# Designing an antibody against ribosomal protein uS10

This site on Mycoplasma uS10, a protein of the small ribosomal subunit, poses a problem of mixed chemistry. A nonpolar stretch of proline, isoleucine and leucine lies among arginines, lysines and a few acids. An antibody Fv has to cover the greasy part without stranding the surrounding charges away from water.

Target: MQKLRIRLKAYDSKVLDESIKKIVEVLQGLEADIRGPIPLPTKIEKYTILRSVHKHKDSREQFERRTHVRLMDIYNPNNNIINKLKSLSLPSSVNIEIKF

Starting Fv: VH: QVQLPESGPRLVKPSETLSLTCSVSGESINNDDYIWTWIRQHPGKGLEWIGNIYRYGYNNYSPSLKTRLTISIDTSKNQFYLRLNSATAADTAVYYCARAVAKLLSRGNYVWIIDVWGQGTTVTVSS VL: DIVMTQSPLSLPVTPGEPASISCRSSQSLLDSDGDNALDWYLQKPGQSPQLLIYLASKRFSGVPDRFSGSGSGTYFTLKISRVEAEDVGVYYCMQSVEVELTFGQGTKVEIK

Here is the predicted structure of the unmutated complex.
């Protein structure tokens, strides 16, 4: 059994899920055998930024960045499916990793 | 504490649609990190995975049930649903809803586990 | 789909004695990271299943250390070092290497 695994990452979950919808629609049009997509844990990175440079006052502001991750598997992909995946046009904010 | 009570008719006639609701309490179903799952257990037998859905409505179905199965989610009601068309006596089972979570592995791959189960509801398909 | 086969299907035990359950998969459960996507669940009489072991050998939160898991690839073992009365029930292995989850048939553990 041949399996192709796709991992997608983005900071914006809406953009990520719109991209996944496009990928799923393309793959369904090629009659691919798809499993997923499924969410992987969101990576959260927290930052503290000082809001004041005045020596006698300390003020802080906290920000966070979320990296959303989705996974899908494609079973027994043919060359047409593989080539279509490699040629996909996705927003630059979406990172795609394909593992054979 | 998260709870997943199942509800729906306990008796379903053959050829009718088996419909169940899972009401999630103690957390929001509107969560990026969880997959919502249906599993059933036939009388005196083992567990069978039915399918899953995550909060944006993407579904994965057991191949043996796929042609009859619909799983859906309503984040505003904090609920997800099972519909199994054309019920037969073979669909008689205890039905569980469950929460699955992915555990990240040391090299960035994943495994997922079912860490919260509902109490189960018995559905009988009979005349 | 991946077929999971448990042995034995019925296991009568004496309290205080060890117990061992095996699980065999039709395909390797070893993922690309070198981890085995094999879980063990216990369903006590009248209860829902509960997670015991994940990744073949890791105990889930709150699980007593008398439970241990081992194995790799296609063959896995759950051991109970000293069976207690509360350990009765049906034990299931489950693979999670694929999105489509499959369970073993179950092993019924009973106290004599």

All structures and outcomes here are computed, with binding changes reflecting how a model rates each predicted interface. Numbering is sequential along each chain. Antibody residues carry VH or VL, and unprefixed residues belong to the target. Each design is compared with the baseline, the best design so far.

## 1. VH Y56D/N60L

With VH Y56D/N60L, predicted affinity falls. In the baseline, VH Tyr56 rests against Asp17 and VH Asn60 hydrogen-bonds to the Gly36 backbone. The variant cannot be placed reliably, but one mutation would set acid beside acid and the other removes a polar side chain, so either could be responsible.

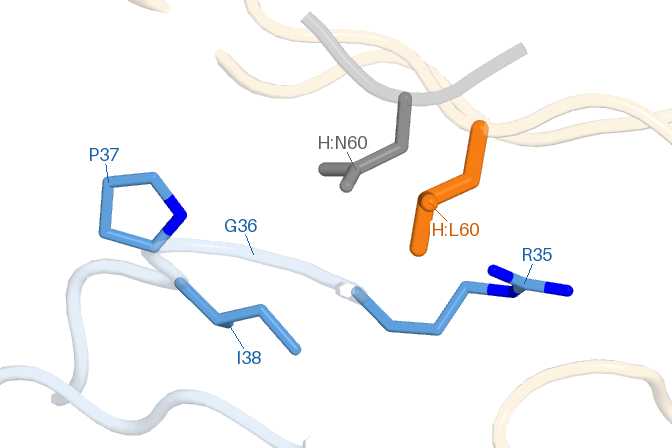
VH N60L near target Gly36 and Pro37, with the old side chain gray, the new one orange and target residues blue. Throughout, dashed lines are the polar contacts of just the one model drawn; the text goes by what most predictions agree on, which may be fewer bonds.

## 2. VH D32N/D33Q

VH D32N/D33Q leaves predicted affinity about level. VH Asp32 bonds to His68 and forms a salt bridge with Arg70, while VH Asp33 hydrogen-bonds to Thr42. The neutral amides give up these bonds, and the VH Gly108 bond to Arg7 also goes. Apparently these CDR-H1 acids are dispensable here.

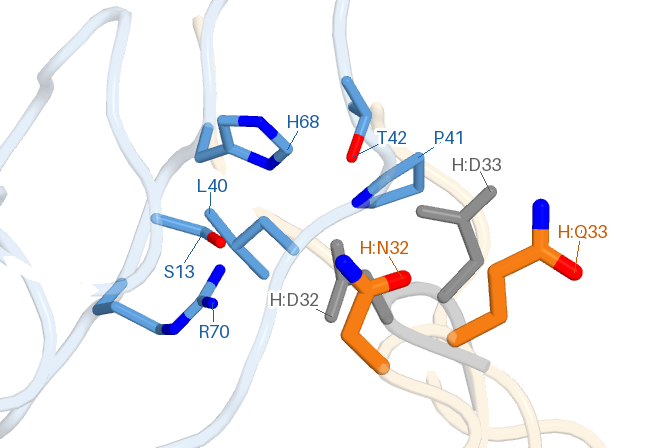
VH D32N/D33Q beside target Thr42, His68 and Arg70.

## 3. VH Y58F/N59D

Predicted affinity holds roughly steady with VH Y58F/N59D. Phenylalanine at VH 58 keeps the tyrosine's contacts with Ile20 and Pro37 and adds Lys21, suggesting that the hydroxyl matters little. Neither side chain at VH 59 engages the target consistently.

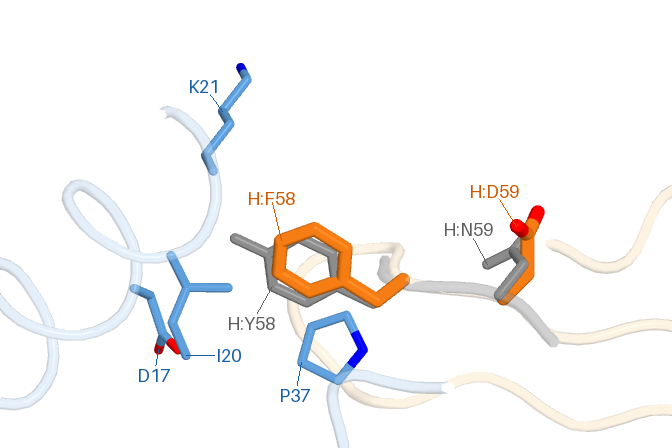
VH Y58F/N59D with target Ile20, Lys21 and Pro37.

## 4. VH Y34F/G108S

VH Y34F/G108S scores about even with the baseline. Either ring at VH 34 only grazes Pro39. Serine at VH 108 loses the glycine's backbone hydrogen bond to Arg7 and finds no lasting substitute, so that bond seems to contribute little.

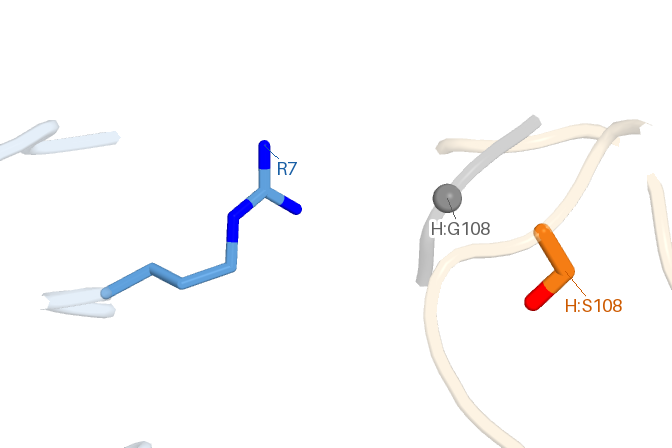
VH G108S next to target Arg7.

## 5. VH D32K/A102M

VH D32K/A102M is predicted to destabilize the complex severely, and no dependable binding mode emerges. Lysine would bring a positive charge to where VH Asp32 pairs with Arg70, plausibly a harsher change than neutralization. Methionine might also crowd Leu40, which VH Ala102 touches.

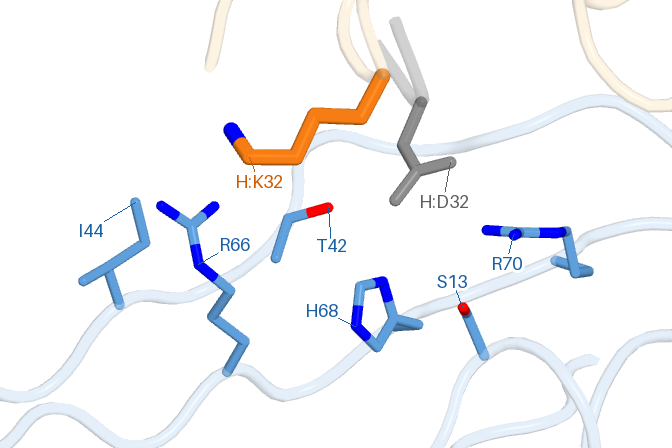
VH D32K laid onto the earlier design's pose, near target His68 and Arg70.

## 6. VH Y56V/L104I

VH Y56V/L104I makes little difference to predicted affinity. Valine still touches Asp17, so VH 56 appears not to need a large ring. Isoleucine at VH 104 keeps the leucine's contact with Pro41 and adds Leu40, a conservative swap on a nonpolar surface.

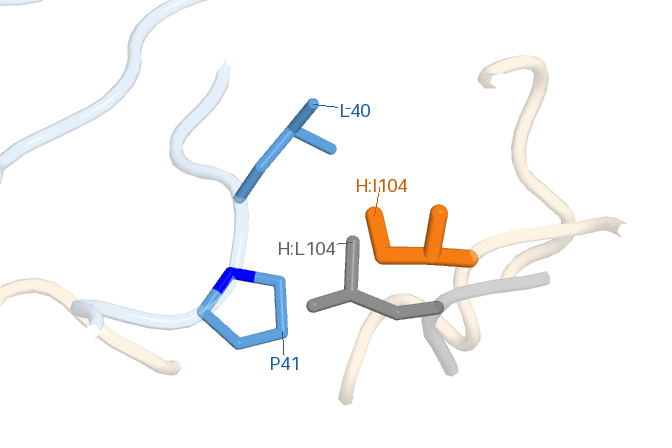
VH L104I against target Leu40 and Pro41.

## 7. VH Y110R with VL V97Q

Predicted affinity decreases for VH Y110R with VL V97Q, and the variant's placement is uncertain. VH Tyr110 lies against Ile38, Leu40 and Leu71, a hydrophobic patch ill suited to arginine's charge. VL Val97 has no persistent target contact, making the arginine the likelier cause.

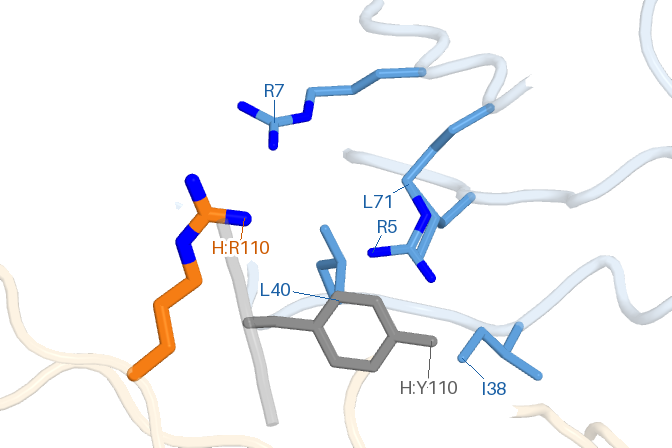
VH Y110R laid onto the earlier design's pose, by target Ile38, Leu40 and Leu71.

## 8. VH D33E/W112L

VH D33E/W112L increases predicted affinity and becomes the baseline. Glutamate at VH 33 loses the aspartate's hydrogen bonds to Thr42 and merely brushes the target. Leucine at VH 112 reaches Ile38, whereas the tryptophan has no regular partner, and VH Tyr58 gains a bond to the Lys21 backbone. A better nonpolar fit may explain the gain, though neither mutation is tested alone.

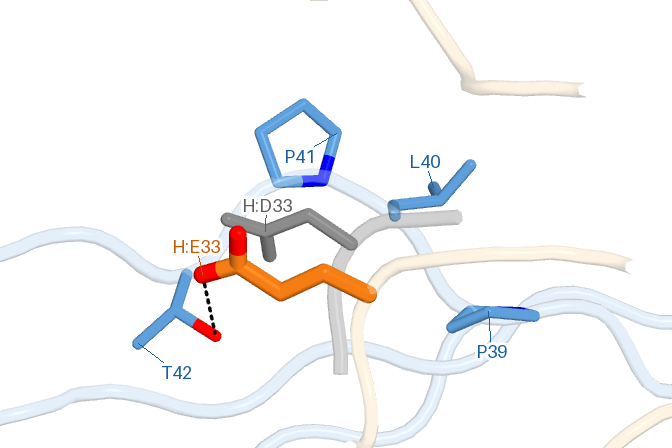
VH D33E near target Pro39 and Thr42.

## 9. VH D32N/Y54R

Predicted affinity falls steeply with VH D32N/Y54R, leaving no trustworthy pose. In the baseline, VH Asp32 pairs with Arg70, while VH Tyr54 covers Pro39 and hydrogen-bonds to the same arginine. Since D32N is tolerated in design 2, suspicion falls on Y54R, which would put like charges together just as the nearby acid disappears.

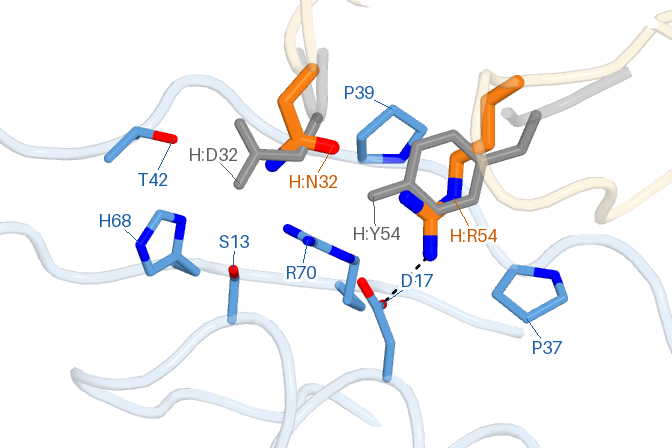
VH D32N/Y54R around target Pro39, His68 and Arg70.

## 10. VH N109E/Y110F

VH N109E/Y110F scores below the baseline. Glutamate at VH 109 turns a glancing contact with Arg5 into a salt bridge. Phenylalanine at VH 110 touches Ile38, Leu40 and Leu71, where this baseline's tyrosine touches only Leu40. Both changes look attractive, so the contacts do not explain the loss.

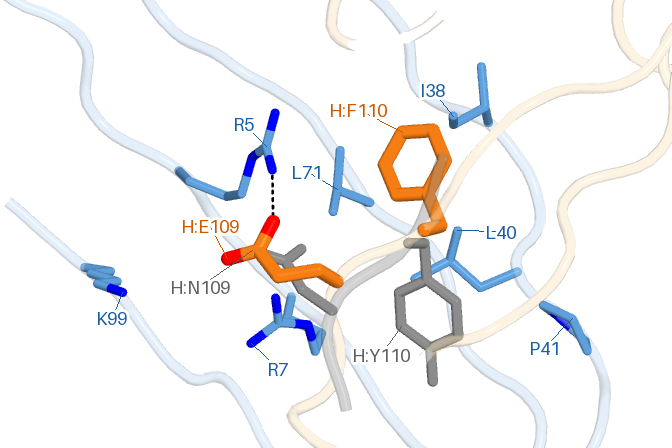
VH N109E/Y110F with target Arg5, Ile38, Leu40 and Leu71.

## 11. VH I35Y/Y54W

VH I35Y/Y54W is predicted to destabilize the complex. Tyrosine at VH 35 retains the isoleucine's contacts with Ile38 and Pro39 and bonds to the Pro37 backbone. Tryptophan at VH 54 adds contact with Pro37 but loses the hydrogen bond to Arg70. Two enlarged side chains may be too much for this proline-rich loop.

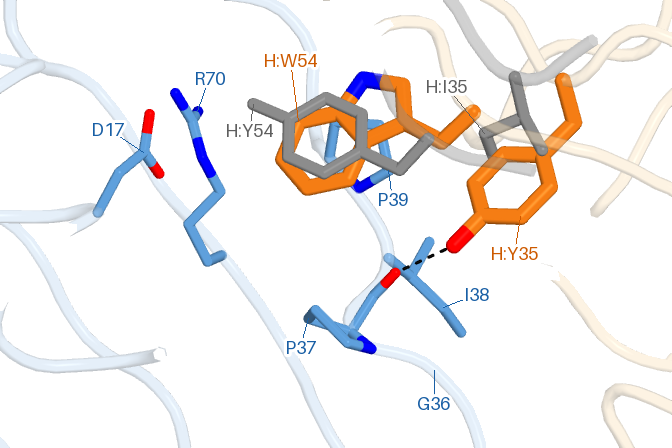
VH I35Y/Y54W over target Pro37, Ile38, Pro39 and Arg70.

## 12. VH I35V/Y56R

Predicted affinity decreases with VH I35V/Y56R. Valine at VH 35 still meets Ile38 and Pro39, with one carbon fewer. Arginine at VH 56 upgrades the tyrosine's contact with Asp17 to a salt bridge, but it also approaches Arg70, and VH Tyr58 loses touch with Val24. Repulsion and thinner packing could outweigh the new ion pair.

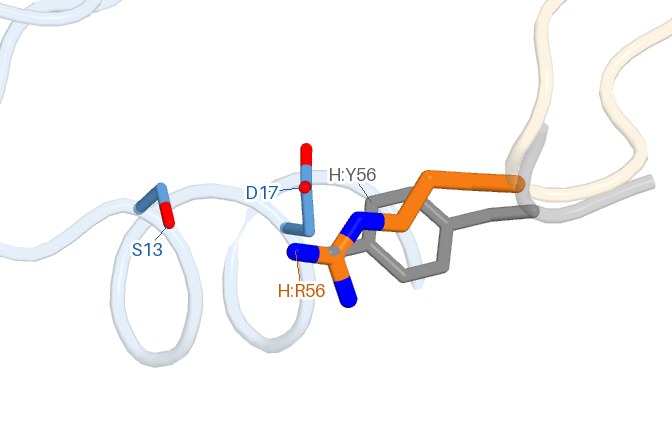
VH Y56R beside target Ser13 and Asp17.

## 13. VH D32E/Y54F

VH D32E/Y54F scores on a par with the baseline. The longer acid at VH 32 keeps its bonds to His68 and Arg70 and also reaches Ser13. Phenylalanine at VH 54 preserves the packing against Pro39 and Arg70 without the hydrogen bond. The ring may matter more than its hydroxyl, unless the two mutations offset each other.

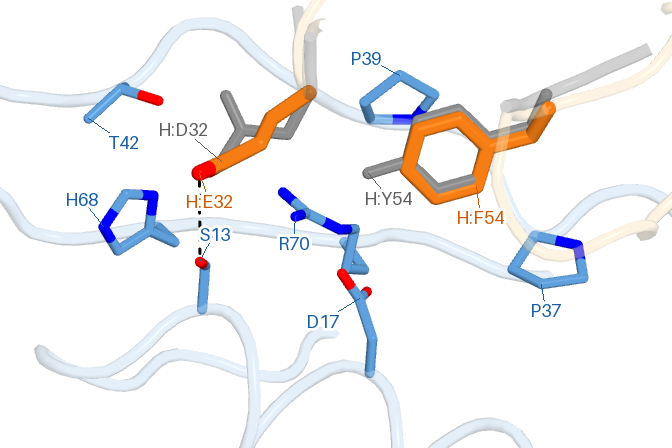
VH D32E/Y54F near target Ser13, Pro39, His68 and Arg70.

## 14. VH D32E/G108W

Predicted affinity rises with VH D32E/G108W, and both mutations enter the baseline. VH Glu32 hydrogen-bonds to Ser13 and His68, though the Arg70 salt bridge is absent here. At VH 108, the backbone hydrogen bond moves from Arg7 to Arg5, and the tryptophan spreads across Arg5, Arg7, Glu97, Ile98 and Lys99.

An indole can lie against the long carbon stems of charged residues while leaving their tips in water. That probably drives the gain, since D32E brings no net benefit in design 13, although the tryptophan is never tested alone.

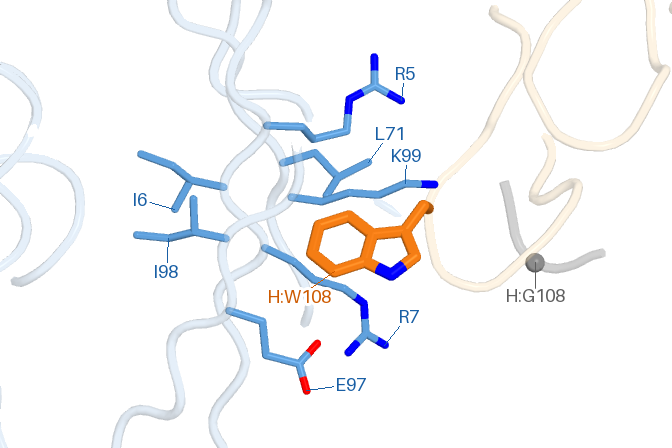
VH G108W with target Arg5, Arg7, Glu97, Ile98 and Lys99, the old binder laid onto the new pose.

## 15. VH Y56T/Y58I

VH Y56T/Y58I increases predicted affinity greatly and is carried forward. Threonine at VH 56 gives up the tyrosine's hydrogen bond to Asp17 but touches both Asp17 and Lys21. Isoleucine at VH 58 loses the backbone bonds to those residues, keeps contact with Ile20, Lys21 and Pro37, and adds Val24. Meanwhile, VH Tyr54 gains a hydrogen bond to Asp17.

Compact, branched side chains may let CDR-H2 sit more snugly against the target helix. Valine at VH 56 brings no net gain in design 6, so the benefit may depend on threonine itself, on the isoleucine or on the pair.

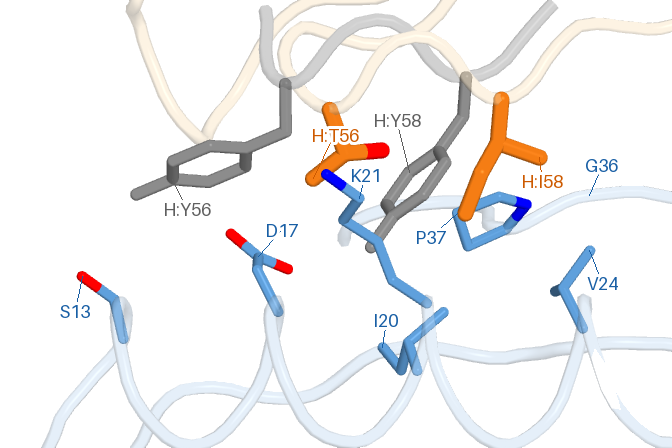
VH Y56T/Y58I against target Asp17, Ile20, Lys21, Val24 and Pro37.

## What this target wants

Design 15 is the best overall, carrying VH D32E/D33E/Y56T/Y58I/G108W/W112L. Its interface is modelled with confidence, and its predicted affinity is far above that of the starting Fv.

Final Fv: VH: QVQLPESGPRLVKPSETLSLTCSVSGESINNEEYIWTWIRQHPGKGLEWIGNIYRTGINNYSPSLKTRLTISIDTSKNQFYLRLNSATAADTAVYYCARAVAKLLSRWNYVLIIDVWGQGTTVTVSS VL: DIVMTQSPLSLPVTPGEPASISCRSSQSLLDSDGDNALDWYLQKPGQSPQLLIYLASKRFSGVPDRFSGSGSGTYFTLKISRVEAEDVGVYYCMQSVEVELTFGQGTKVEIK

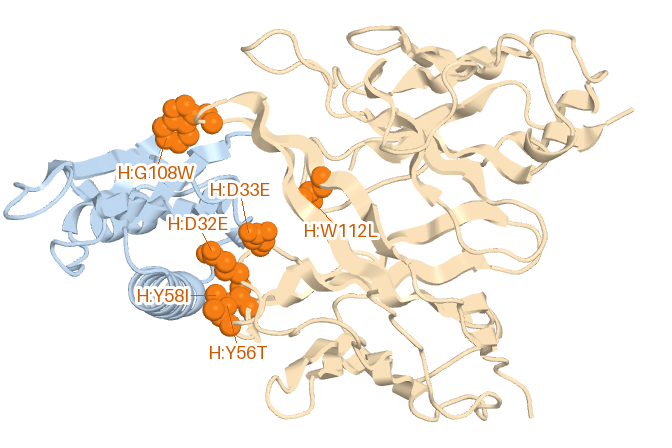
The final complex, with the target pale blue, the binder pale orange and side chains that differ from the start as orange spheres.

The predictions favor nonpolar cover for the loop from Pro37 to Pro41, supplied by VH Ile35, Tyr54, Leu104, Tyr110 and Leu112, along with VL Val99. On the helix, they favor a small, uncharged residue at VH 56 paired with an aliphatic one at VH 58. The strand surface around Arg5 and Lys99 suits a broad aromatic at VH 108.

Polar contacts complete the modelled interface. VH Glu32 pairs with Arg70, although an acid there appears optional, and VH Asn60 bonds to the Gly36 backbone. VH Arg55 and Arg107 form salt bridges with Asp17 and Glu97.

Judging from paired mutations, the predictions argue against adding positive charge near Arg70 at VH 32, 54 or 56, placing a charge at VH 110, or enlarging VH 35 and 54 together. An extra salt bridge is no guarantee of predicted gain, and hydrogen bonds can be worth trading for a better nonpolar fit.